# Mutations at the interface of a nanobody and an SCP2 domain

The surface covered by the starting nanobody is mostly helical, with hydrophobic side chains lying among arginines and lysine. It belongs to an SCP2 domain-containing protein from Pseudomonadota.

Target sequence: MTLPLETLKERAAGDALLARFALDFDCALLIGDGDTDWLVRITRGEVVQVTKGPFIMPKTDLRLRAASDTWSKFLAPVPPPGYHDLLALRRFRRIQIEGDIQLMSAYLFYLKRLFALLRA

Starting binder sequence: QVQLQESGGGLVQPGGSLRLSCAASGSIFNIVLMGWYRQDPGKGRELVALINSGGRTSYAGSVKGRFTISRDNAKNTVYLEMSSLKPEDTAVYYCNAVKEGPGDTFPEFWGQGTQVTVSS

Co-folded model of the target and the binder:
Amino acid sequence: MTLPLETLKERAAGDALLARFALDFDCALLIGDGDTDWLVRITRGEVVQVTKGPFIMPKTDLRLRAASDTWSKFLAPVPPPGYHDLLALRRFRRIQIEGDIQLMSAYLFYLKRLFALLRA
Amino acid sequence: QVQLQESGGGLVQPGGSLRLSCAASGSIFNIVLMGWYRQDPGKGRELVALINSGGRTSYAGSVKGRFTISRDNAKNTVYLEMSSLKPEDTAVYYCNAVKEGPGDTFPEFWGQGTQVTVSS
């Protein structure tokens, strides 16, 4: 099972809680699902574009990469311990996080909600 | 449990100013978002301003440039400084807090409201 990122724009647009965490967030977010990279463009808190790679030297603010098996466990209806949310993945070093870490910290709960929407 | 206590409402003339306060108490350590909403009789609650734990803010278009939300972490208090008040700003103003809960839940808490009346 892969991350259902092709549907993320629609899921995000319909989510009232995500909108409340948005606070004019701008981010070029790269999500790595095993060997496949996705670029998620967020403008003023709205997911405006989701593009499947490959990419040549994309401009990104944050890069979040994990193995496809990690994402499969994250998406399970009852995730195993340590796979249940983004911070659990980070705590157990199951996700690689690179880029503007202060930006990630400032919008952590937007990002947590965004990834939780993929589980639906 | 989180208790929210609003204060600072009242009667003011058009063009005047008010400062609303919202003091948070109880289990407040994991509040991740606070905001101000307002409600006219017979209508739904309208978002006015938000502030997240990182200090980032957003505003409804109708109040942008006139209202300022701010936070004093030492006092666990959020403020709404309102200037250039118009009769259209007349409403009950409610403080809202959102906590991070278990399993990617975000329980919300509301104050009792404080009346703001802008009239000659």

Nothing here is measured in a laboratory: structures and outcomes alike are computational predictions. Numbering is sequential along each chain and follows no antibody scheme. Mutations are always in the binder, and each mutant is built on and compared with the current lead, initially the starting design.

## R56G, T57L and D104S

In CDR2, R56 packs against and hydrogen-bonds to target Y107, while T57 grazes target L23. In CDR3, D104 forms a salt bridge with target R119 but lies near the like-charged target D85. With these mutations, the binder is predicted to bind far worse. No reliable pose emerges; removing two polar anchors together may be responsible.

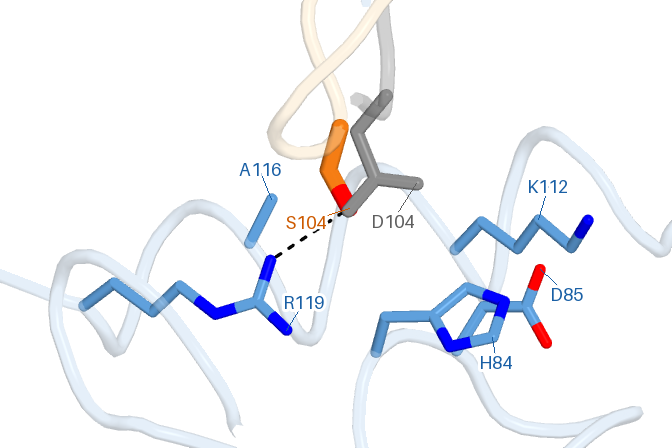
D104S beside target D85, K112 and R119, with the old side chain gray, the new one orange and target residues blue. Here and below, any dashes link polar atoms that lie close in one sampled model; some don't hold up in repeat predictions, and the text doesn't count them.

## T57K and N96R

T57 only brushes target L23, and N96 in CDR3 hydrogen-bonds to target R20. The model says this pair greatly weakens the interface. The pose is uncertain, but an arginine facing R20 would plausibly be repelled.

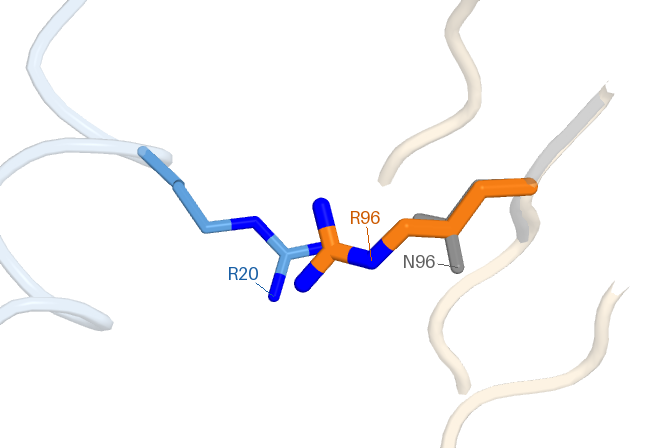
N96R near target R20, with the mutant laid onto the earlier pose.

## V32L and D104S

V32 in CDR1 rests on target F21 and F109, and D104 pairs with target R119. In prediction, the mutant looks like a step backward. Without a dependable pose, crowding by leucine cannot be separated from loss of the acid.

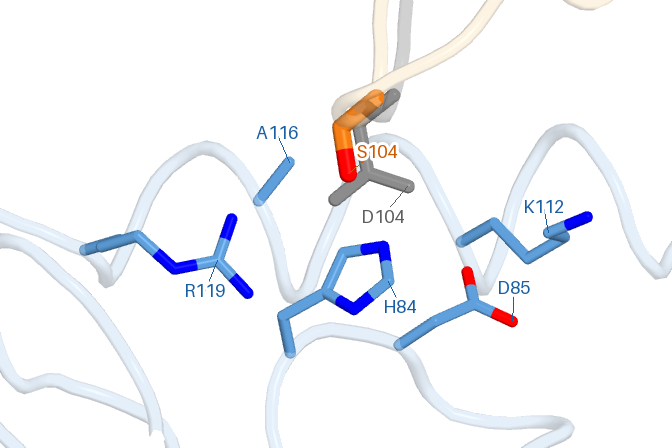
D104S beside target D85, K112 and R119.

## L33Y

L33 in CDR1 packs against target R20 and F21. Predicted affinity with L33Y is severely compromised. The binder cannot be placed confidently, which suggests that tyrosine is too bulky here.

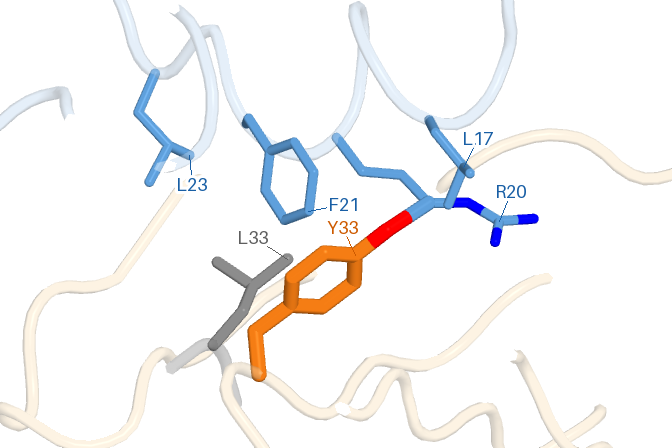
L33Y among target L17, R20, F21 and L23.

## V32T, F106N and E108Y

V32 and the CDR3 residue F106 cover target F21 and F109, with F106 also reaching target L17; E108 forms a salt bridge with target R20. If all three change, binding is expected to be far worse. No convincing pose remains, perhaps because hydrophobic cover and charge pairing are removed together.

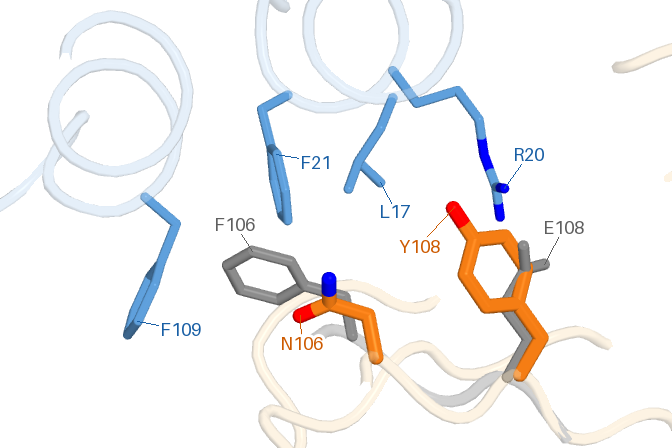
F106N and E108Y near target L17, R20, F21 and F109, laid onto the earlier pose.

## E108D

E108 pairs with target R20. The model says E108D strengthens the interface, and this mutant becomes the current lead. The shorter acid keeps the bridge, and binder L33 gains target L23. However, binder Y37 and L50 lose R20, and D104 loses its bridge to target R119, so the contacts do not readily explain the gain.

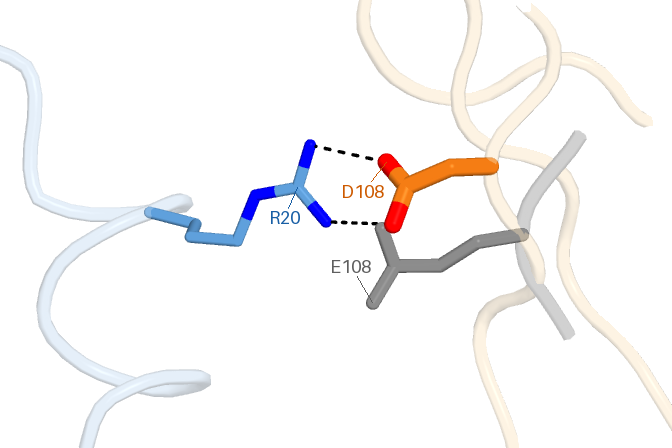
E108D beside target R20.

## N52T, S58K and N96P

In CDR2, N52 and S58 lie against target L23, and N52 hydrogen-bonds to the backbone of target A106; N96 bonds to target R20. The modelled mutant looks like a large step backward. T52 and K58 still touch L23, but T52 lacks the backbone bond, which binder R56 now makes. P96 has no stable target contact and may also distort the base of CDR3.

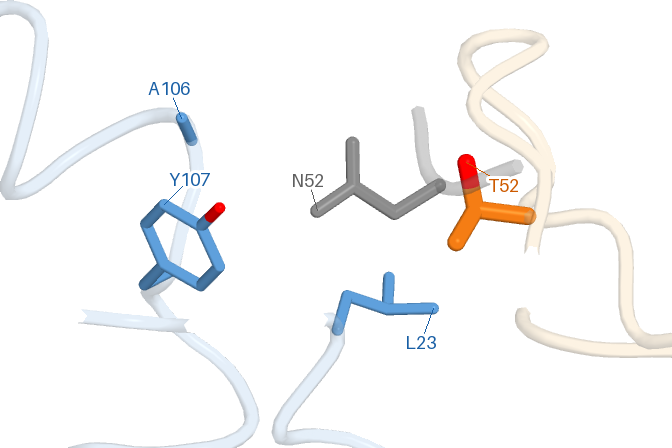
N52T near target L23, A106 and Y107.

## S58N and D108E

S58 packs against target L23, and D108 bridges to target R20. Predicted affinity is essentially unaltered, so the current lead stays. The pose shifts, N58 only skims L23, and E108 retains the bridge. Binder Y37 and L50 regain R20 while packing around L23 thins, changes that may offset each other.

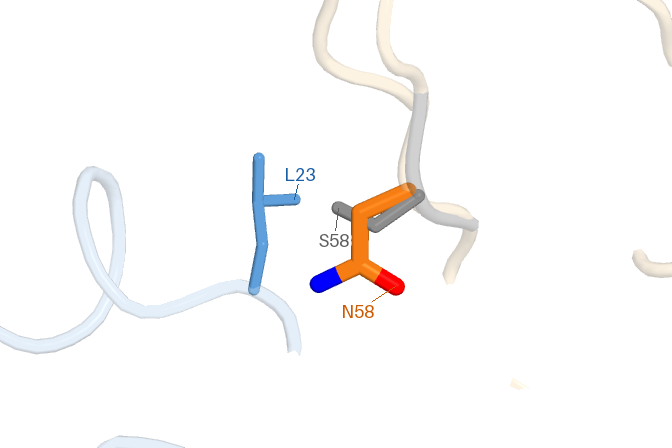
S58N near target L23, with the old binder laid onto the new pose.

## L33N and V98I

L33 contacts target R20, F21 and L23, whereas V98 in CDR3 scarcely reaches R20. With both mutations, the binder is expected to bind worse. N33 hydrogen-bonds to the R20 backbone, and I98 packs against R20 and F21. These additions apparently fail to replace leucine's hydrophobic contacts.

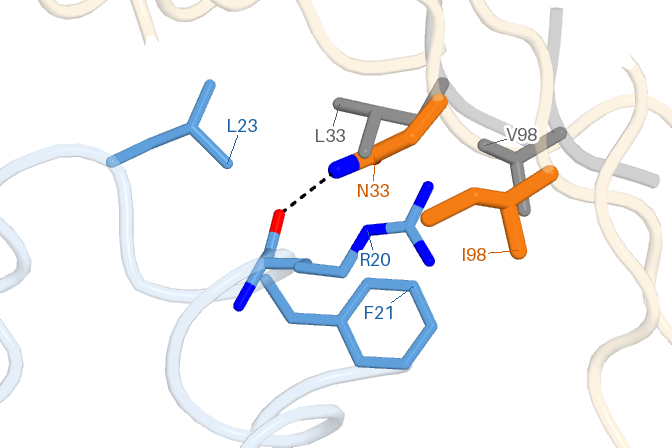
L33N and V98I near target R20, F21 and L23.

## N52L, G103R and D108E

N52 touches target L23 and bonds to the target A106 backbone, G103 in CDR3 has no persistent partner, and D108 pairs with target R20. The model says the combination strengthens the interface, and it becomes the current lead. In a shifted pose, L52 packs against L23, E108 keeps the bridge, and R103 rests on target P79 while its backbone bonds to target R119. A nonpolar partner for L23 and a wider footprint may both help, though neither is isolated.

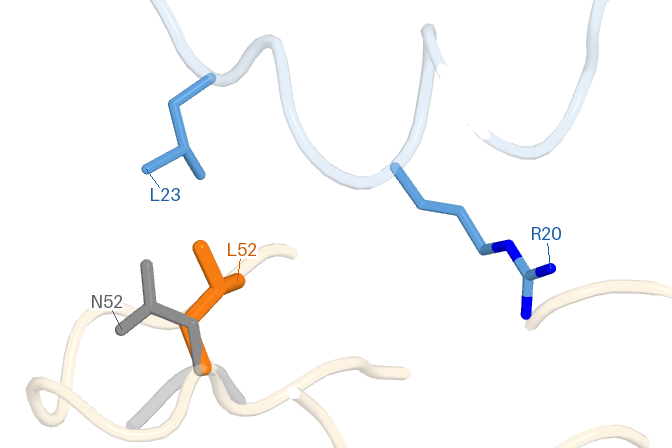
N52L near target R20 and L23, with the old binder laid onto the new pose.

## L50Y, V98L and F106Q

L50 in CDR2 contacts target R20, V98 contacts target L17, and F106 spans target L17, F21, F109, K112 and R113. Computationally, this mutant looks like a major setback. Y50 bonds to the R20 backbone and L98 packs more widely, but Q106 retains only F21. Losing the aromatic ring is the likeliest cause.

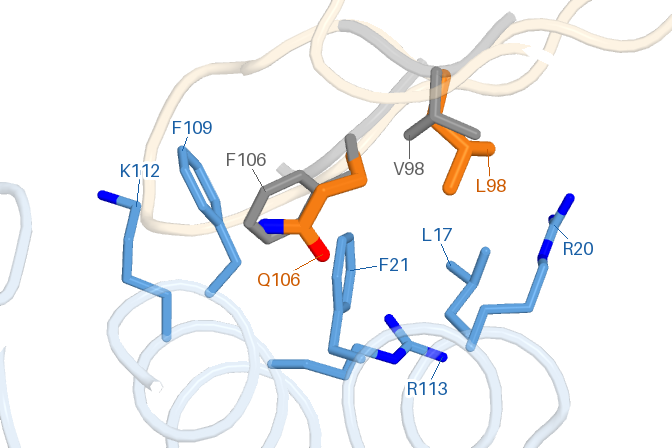
F106Q and V98L among target L17, R20, F21, F109, K112 and R113.

## L33I

L33 now packs against target F21. Predicted affinity with L33I is about the same, and the mutation is not carried forward. I33 touches both F21 and target R20, with some contacts lost elsewhere. An aliphatic side chain of equal size seems to serve equally well.

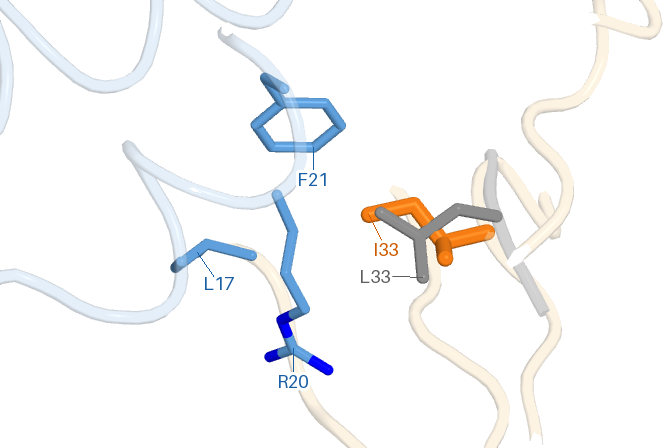
L33I beside target L17, R20 and F21.

## L33V and R103N

L33 lies on target F21, while R103 covers target P79 and bonds through its backbone to target R119. If both are shortened, binding is predicted to be worse. V33 keeps F21 and N103 keeps the backbone bond, but the P79 contact disappears. That loss or the smaller residue at 33 could account for the decline.

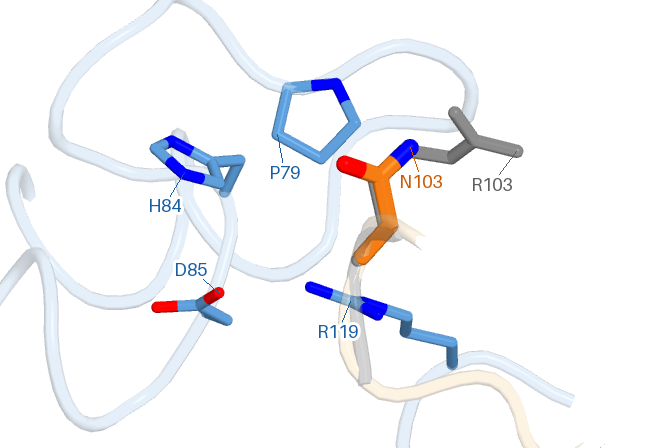
R103N near target P79, H84, D85 and R119.

## V32I, L33F and R103G

V32 contacts target F21 and F109, L33 contacts F21, and R103 engages target P79 and R119. The model says these mutations sharply weaken the interface. I32 keeps its partners, F33 spreads onto target L17 and R20, and G103 keeps the backbone bond but loses P79. Binder R56 also loses its bond to target A106. As with tyrosine, a ring at 33 may fit poorly, although the other mutations could contribute.

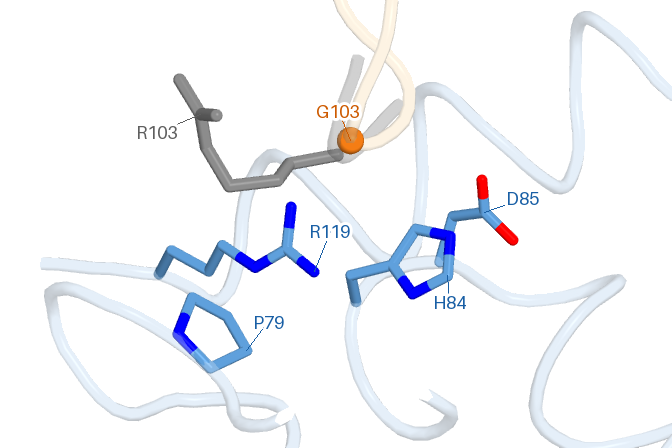
R103G near target P79, H84, D85 and R119.

## D104W

In the current lead, D104 bridges to target K112, bonds to the target L86 backbone and lies against target D85. The predicted mutant looks like a large step backward. W104 packs against target F74, D85, K112, F115, A116 and R119, but forms neither polar link. Those links apparently matter more than added bulk or relief of the repulsion from D85.

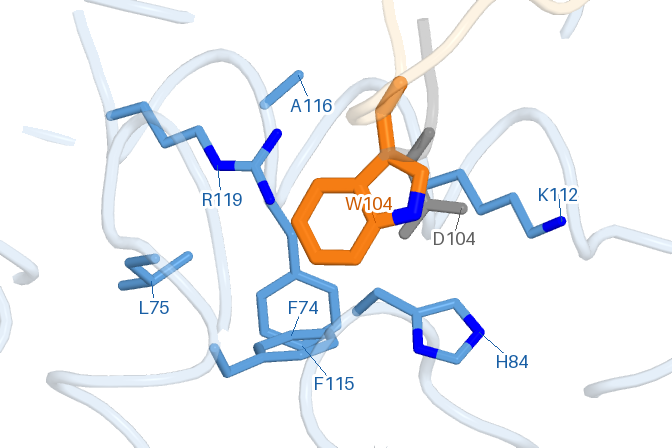
D104W among target F74, K112, F115, A116 and R119.

## L50N and N96L

L50 packs against target R20, and N96 hydrogen-bonds to it. Predicted affinity is improved, and both mutations are kept. N50 hardly touches R20, while L96 packs against it, joined by binder L33 and Y37. The arginine's long aliphatic stem may benefit from this enclosure, though the two mutations are not tested separately.

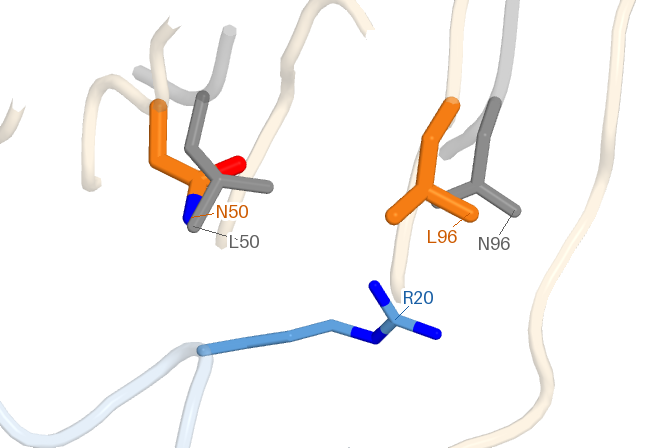
N96L and L50N beside target R20.

## The resulting design and the target's preferences

The best design overall carries L50N, N52L, N96L and G103R, with position 108 restored to glutamate. It is predicted to bind far better than the starting design, with a confidently modelled interface.

Final binder sequence: QVQLQESGGGLVQPGGSLRLSCAASGSIFNIVLMGWYRQDPGKGRELVANILSGGRTSYAGSVKGRFTISRDNAKNTVYLEMSSLKPEDTAVYYCLAVKEGPRDTFPEFWGQGTQVTVSS

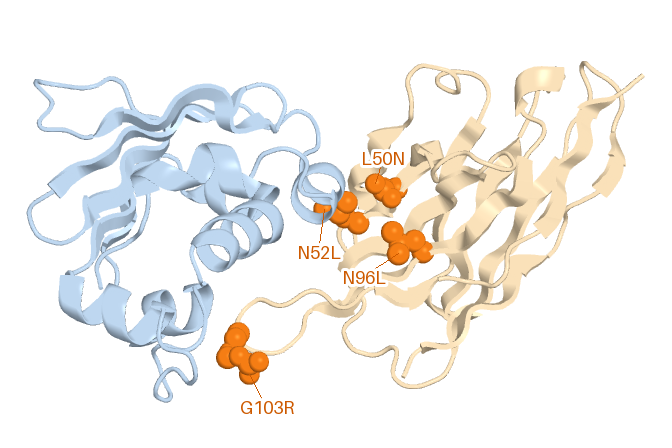
The final complex, with the target pale blue, the binder pale orange and side chains that differ from the start as orange spheres.

The predictions favor hydrophobic cover for target L17, F21 and F109, supplied by binder F106, with V32 and leucine or isoleucine at 33 alongside. Target R20 is best served by an acid at binder 108, a hydrogen bond from framework Y37 and packing from L96. Binder L52 and R56 cover target L23, and R56 bonds to the target A106 backbone. Further along the surface, binder E100 and D104 pair with target K112, while R103 reaches target P79.

The predictions most directly disfavor tyrosine at binder 33 and tryptophan at 104. Evidence from combined mutations also argues against phenylalanine or smaller residues at 33, polar residues at 106, arginine or proline at 96, serine at 104 and shortening R103. On this surface, extra contacts from a larger side chain do not by themselves improve predicted binding.